Nanobody mutations at a helical patch of a bacterial YCII-related domain-containing protein

The surface that the nanobody covered on this bacterial YCII-related domain-containing protein was mostly helical. It mixed alanines, a proline and aliphatic side chains with several glutamates, and an arginine from a strand lay alongside. All structures and binding effects described here came from a model and should not be taken as experimental findings.

Target sequence: MFIVSLEYIRPLAEIEAALPEHIAYLERHYRAGTFLLSGRKQPCTGGVIVMQADSREQVAQIIAEDPFHQAGLAQYSITEFLPTKTAESLTQYRVAL

Starting nanobody: QVQLVESGGGLVQAGGSLRLSCAASGSDIIISIYGWYRQAPGKQRDFLAVIIEEDYTKYADSVKGRFTISRDNAKNTAYLQMNSLKVEDTAVYYCAALPRENLDELYWGQGTQVTVSS

Co-folded model of the target and the binder:
Amino acid sequence: MFIVSLEYIRPLAEIEAALPEHIAYLERHYRAGTFLLSGRKQPCTGGVIVMQADSREQVAQIIAEDPFHQAGLAQYSITEFLPTKTAESLTQYRVAL
Amino acid sequence: QVQLVESGGGLVQAGGSLRLSCAASGSDIIISIYGWYRQAPGKQRDFLAVIIEEDYTKYADSVKGRFTISRDNAKNTAYLQMNSLKVEDTAVYYCAALPRENLDELYWGQGTQVTVSS
Repeated sequence: MFIVSLEYIRPLAEIEAALPEHIAYLERHYRAGTFLLSGRKQPCTGGVIVMQADSREQVAQIIAEDPFHQAGLAQYSITEFLPTKTAESLTQYRVAL
Repeated sequence: QVQLVESGGGLVQAGGSLRLSCAASGSDIIISIYGWYRQAPGKQRDFLAVIIEEDYTKYADSVKGRFTISRDNAKNTAYLQMNSLKVEDTAVYYCAALPRENLDELYWGQGTQVTVSS
């Protein structure tokens, strides 16, 4: 499972201009079951996406689809983790070591 | 709940002009962001123009100088003035909007057909 952290590197107006396309991208991946949750950072310096993928390379391909990435609006960092513990409502994502 | 209705599409000769409208409706809505997009048959949806509350605008390179986005906040309406139309501008044109109170809630209109004949 992967956490993708976005940091905005362009003015807010440029981010907002790409928002409709970014939201459509998120919706596509939520519908596919790839994205589990996402949201704005607090304070709003960027965002976070939690996703399932087979590899770090697949995550990079999914990131490349993001209109924010394509327009150079954010920097992305990828953290992989093994969800060996979850809340009861998220047991479908739990993995055994 | 926001509803968007596009209008002003139709058949036009190359070199002609059309003005599209996107009327937003819903209880006490304020739209932060309007966008115009188009999709030709068998193609992906293309970005055309966007306008934000502070009248910041951005255009796709393919329409810059020919298309102008504007808005009338009193009518909750966005416009796309399309000049010097070309056959390759033939597509279904879509409006998108994001309300001020929820920039995560994207709304789409149903589209209006624009056909440019030579």

Residues are numbered sequentially along each chain, not by an antibody scheme. At the start, binder I33 in CDR1 lay against target E16, L19 and P20, and binder framework residues Y37 and F47 rested on target E21. CDR2 covered the stretch around target A13 and A17, while CDR3 reached target L19, P20, I23 and R40. Each step mutated the current lead, initially the starting nanobody, and was compared with it.

Step 1 assessed V50L/L106I, and the binder was predicted to underperform the current lead by a wide margin. Binder V50 in CDR2 had sat on target A17, and binder L106 in CDR3 on target P20 and I23. The variant could not be placed reliably on the target. Both mutations kept the hydrophobic character, so shape may have mattered: leucine is longer than valine, and isoleucine branches closer to the backbone than leucine. Their separate effects were unknown.

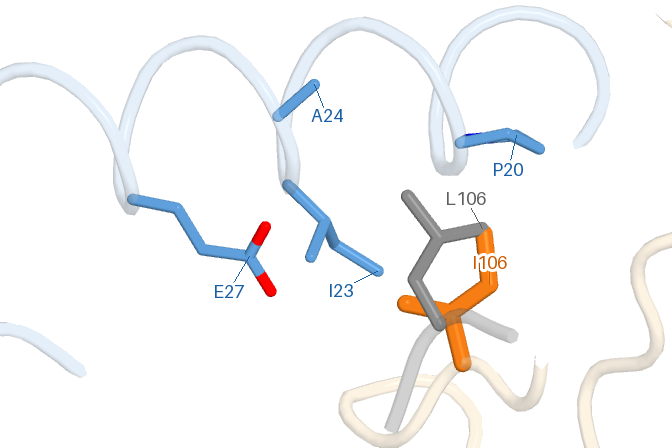
L106I near target P20, I23, A24 and E27, with the old side chain in gray, the new one in orange and target residues in blue. Dashes in these pictures mark polar contacts in a single prediction; the text goes by what most predictions agree on, which may be fewer bonds.

In step 2, the V50Y/D104W variant's predicted affinity for the target decreased sharply. Binder D104 in CDR3 had formed a salt bridge with target R40, which tryptophan cannot make. Tyrosine also put a large ring where binder V50 had met target A17. Either lost charge pairing or crowding could explain why the model found no convincing complex.

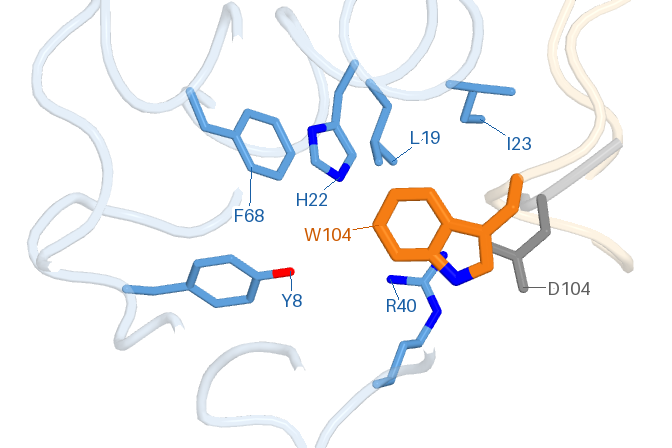
D104W, laid onto the earlier design's pose, with target Y8, L19, H22, I23, R40 and F68.

Step 3 made D28G, and predicted binding moved in neither direction to any real extent. Binder position 28, in CDR1, had no lasting contact with the target as aspartate or as glycine, which probably explained why removing its charge mattered so little. The mutation was not kept.

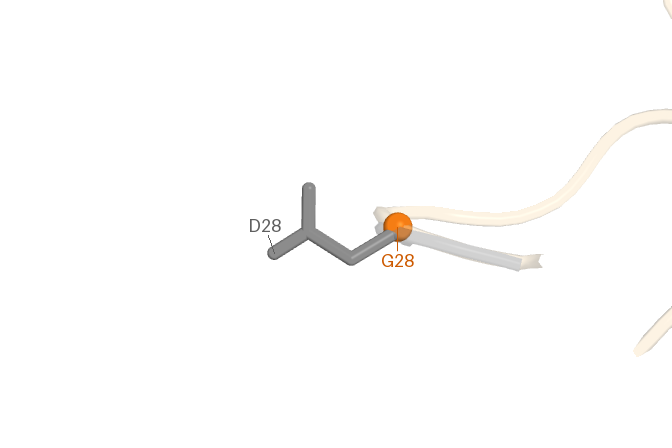
D28G, with no target residue close enough to be drawn.

After I52V/Y56D in step 4, the binder was expected to hold the target far more loosely than the current lead did. In CDR2, binder I52 had covered target A13, E16 and A17, and binder Y56 had lain over target A13 and A17. The variant's binding position was left uncertain. Alanines on a helix offer a low, nonpolar surface, and both mutations plausibly reduced its coverage. The aspartate also brought negative charge toward a glutamate-rich region.

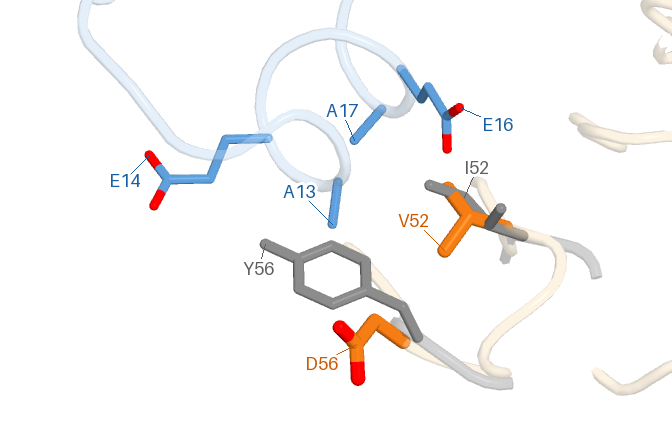
I52V/Y56D beside target A13, E14, E16 and A17.

In step 5, the modelled outcome of L98M for engagement of the target was a large loss. Binder L98 in CDR3 had nestled against target L19, P20 and I23, and with methionine no dependable docking emerged. Because this mutation came alone, it suggested that hydrophobicity was not enough here. A longer, unbranched and more flexible side chain may have fitted poorly.

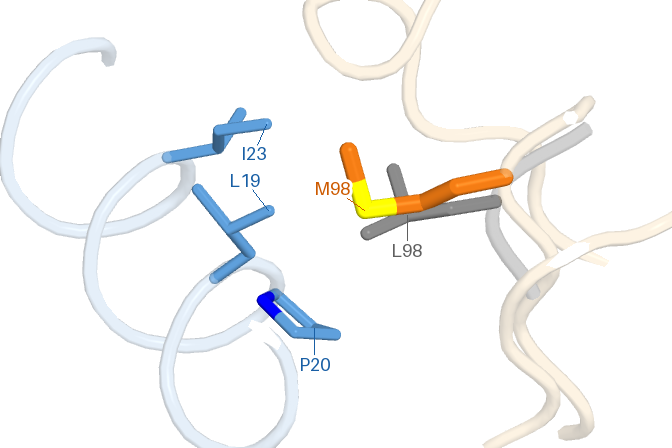
L98M beside target L19, P20 and I23.

In this model, step 6, L98N/D104Q, appeared to leave the binder much worse at binding the target. Asparagine put a polar amide where binder L98 had met the nonpolar target L19, P20 and I23. Glutamine could still form hydrogen bonds, but lacked the charge that had paired binder D104 with target R40. The model did not settle on a bound arrangement, and either mutation could have been responsible.

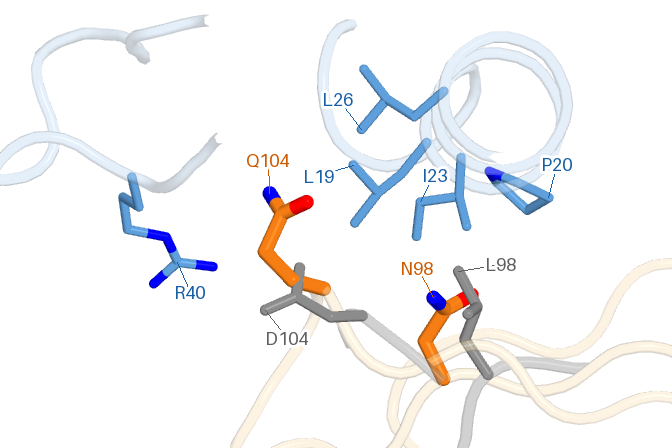
L98N/D104Q with target L19, P20, I23, L26 and R40.

Step 7 assessed V50D/L106K, and the binder was computed to fall far short of the current lead. Charged groups replaced the nonpolar side chains that had touched target A17 (binder V50) and target P20 and I23 (binder L106), and no trustworthy complex resulted. Burying a charge without a partner is costly because it must shed its water, a penalty that may have applied at either position.

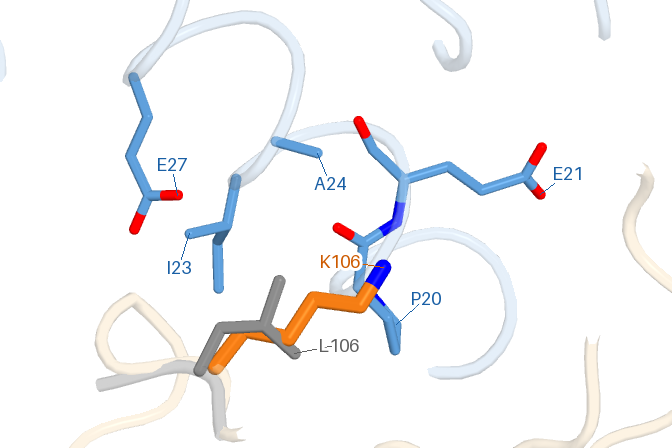
L106K, laid onto the earlier design's pose, with target P20, E21, I23, A24 and E27.

In step 8, the K58R/L98V variant's predicted affinity for the target increased. Binder K58 in CDR2 had made no consistent contact, whereas R58 formed a salt bridge with target E21 and a hydrogen bond to the backbone of target A17. Arginine's broad guanidinium group is well suited to engaging a carboxylate and a backbone carbonyl together. Binder V98 kept the leucine's contacts with target P20 and I23 but no longer reached target L19.

Elsewhere, binder L103 gained a backbone hydrogen bond to target R40, and binder L106 extended onto target A24. Binder E54 also came close to the like-charged target E16. The new arginine contacts were an appealing explanation for the gain, but the compact valine may have let CDR3 settle differently, and neither mutation was tested alone. This variant became the current lead.

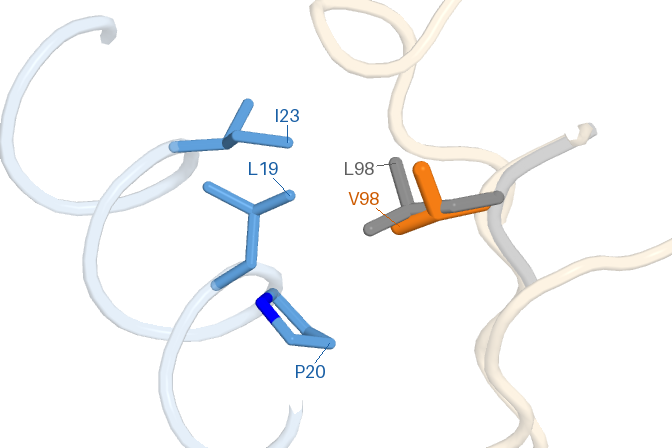
L98V beside target L19, P20 and I23.

Step 9 made Y56M/R58L, and the direction of predicted binding was steeply downward. In the current lead, the ring of binder Y56 spread over target A13, E14 and A17. Methionine offered no such flat face, and leucine could not reproduce the bonds from binder R58 to target E21 and the A17 backbone. The variant lacked a well-defined placement, probably through one or both of these losses.

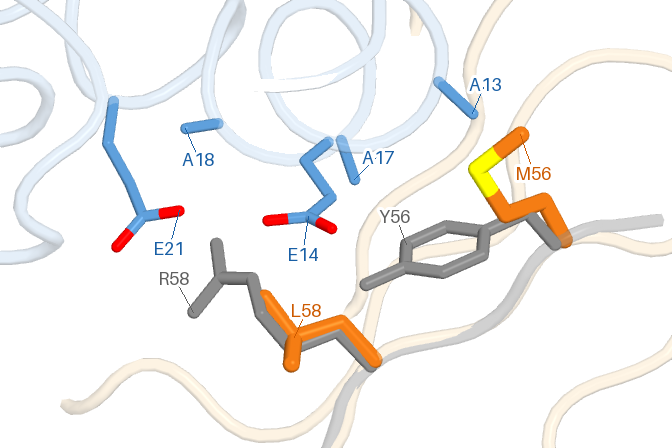
Y56M/R58L, laid onto the earlier design's pose, with target A13, E14, A17, A18 and E21.

After I52F in step 10, the binder was predicted to hold the target much more weakly than the current lead did. Binder I52 had fitted against target A13, E16 and A17, while the phenylalanine variant yielded no credible complex. The ring was probably too bulky or the wrong shape for a spot so close to the helix. With the smaller valine also part of a poor variant in step 4, the position seemed to have a narrow tolerance.

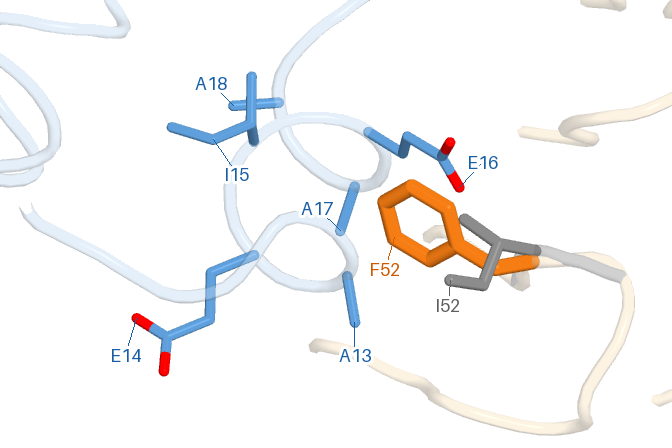
I52F, laid onto the earlier design's pose, with target residues A13 through A18.

In step 11, the computed outcome of E105L for engagement of the target was essentially no change. Binder position 105 in CDR3 only grazed target I23, whether as glutamate or as leucine, so the added hydrophobic surface apparently found little to cover. Binder V98 lost its contact with target I23 without an evident cost. The mutation was not carried forward.

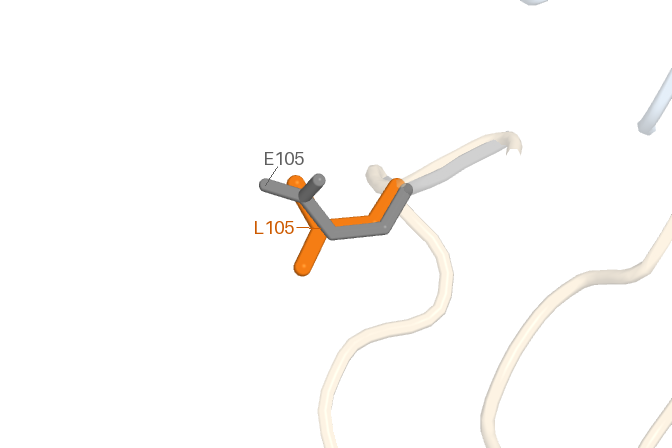
E105L, with no target residue near enough to be shown.

In this model, step 12, Y56F/D104G, appeared to leave the binder far poorer at binding the target, and its position could not be established. Phenylalanine kept the ring with which binder Y56 had covered target A13, E14 and A17, losing only the hydroxyl. Glycine removed the salt bridge from binder D104 to target R40 and may have loosened CDR3. That was the more drastic chemical change, although the pairing left open whether the hydroxyl mattered.

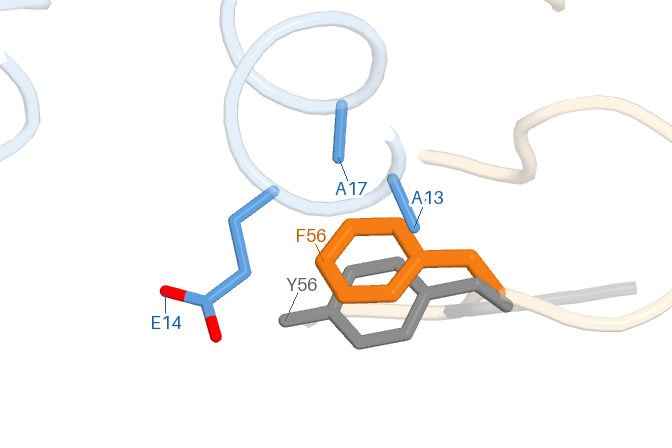
Y56F, laid onto the earlier design's pose, with target A13, E14 and A17.

Step 13 assessed Y56R/D104T, and the binder was predicted to perform far below the current lead. Arginine at binder position 56 might in principle have paired with target E14, but it gave up the ring that had lain on target A13 and A17. Threonine at binder position 104 had no charge to offer target R40. No reliable bound structure emerged to distinguish these explanations.

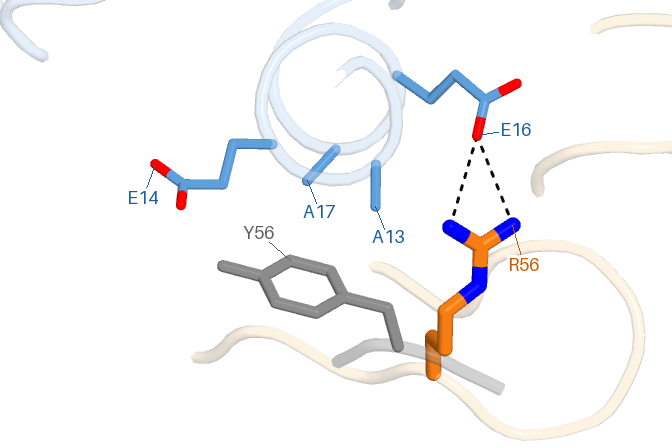
Y56R near target A13, E14, E16 and A17.

In step 14, the L103A variant's modelled affinity for the target dropped greatly, and the model was unsure where it sat. Binder L103 in CDR3 had hydrogen-bonded to target R40 through its backbone, which alanine retains, so that contact did not explain the result. The leucine may have supported the loop's shape or shielded the area around target L19, which it had touched in the starting design.

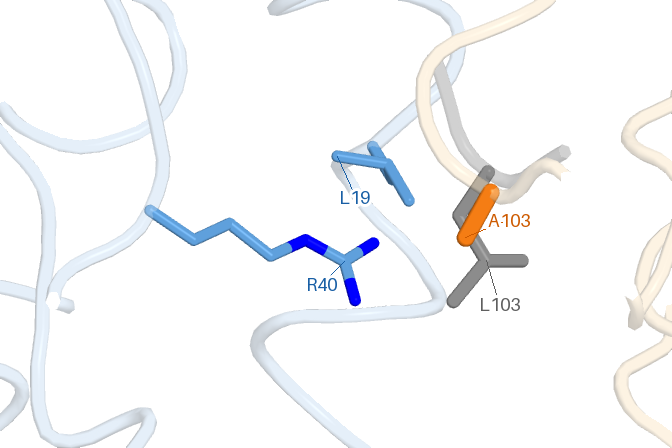
L103A with target L19 and R40.

Step 15 made Y56Q, and predicted binding went strongly downward. Where binder Y56 had covered target A13, E14 and A17, glutamine only brushed A13. Binder V98 also lost target P20, the backbone bond from binder L103 to target R40 disappeared, and binder E54 no longer lay near target E16. These distant changes suggested that the tyrosine helped seat the whole nanobody, a reading consistent with the poor predictions for every other variant that replaced it.

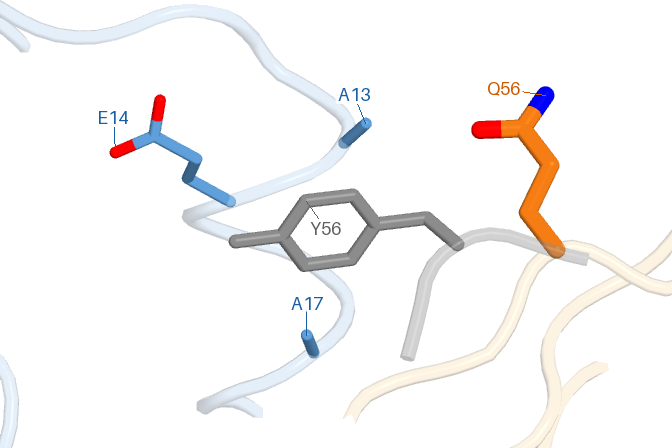
Y56Q beside target A13, E14 and A17.

After E54S in step 16, the binder was expected to hold the target more tightly than the current lead did. Binder E54 in CDR2 had placed its negative charge close to target E16, whereas the small, neutral serine made no persistent target contact. The gain therefore seemed to come from relieving repulsion rather than from adding a bond. The mutation was kept.

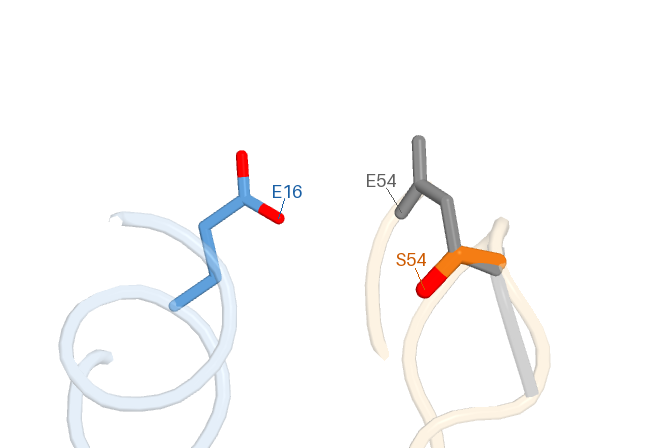
E54S with target E16.

The best design overall carried E54S/K58R/L98V. It was predicted to bind far better than the starting nanobody, with moderate confidence in the modelled interface.

Final nanobody: QVQLVESGGGLVQAGGSLRLSCAASGSDIIISIYGWYRQAPGKQRDFLAVIIESDYTRYADSVKGRFTISRDNAKNTAYLQMNSLKVEDTAVYYCAAVPRENLDELYWGQGTQVTVSS

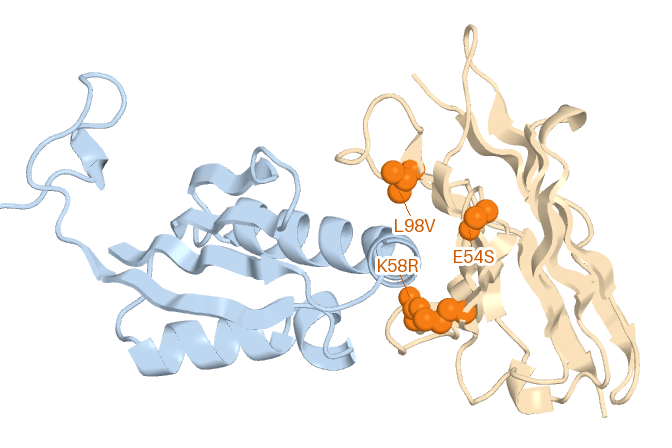
The whole final complex, with the target in pale blue, the binder in pale orange and the side chains that differ from the start as orange spheres.

The predictions favored a binder that laid closely fitted nonpolar side chains along the target helix. Binder V50, I52 and Y56 covered the area around target A13 and A17, with single mutations supporting isoleucine at 52 and tyrosine at 56. Compact aliphatic residues, binder V98 and L106, covered target P20 and I23, and leucine was strongly preferred to alanine at binder position 103. Binder I33, Y37 and F47 completed the interface but were never varied.

Around that surface, the predictions favored complementary charges: binder R58 against target E21, binder D104 against target R40, and a neutral residue at binder position 54 near target E16. The evidence for binder V50, R58, V98, D104 and L106 came from paired mutations and was less direct. The model argued against phenylalanine at 52, methionine at 98, replacing the tyrosine at 56, putting polar or charged groups on the nonpolar contacts, and bringing an acid close to the target's glutamates. The mutations tried at binder positions 28 and 105 made little predicted difference.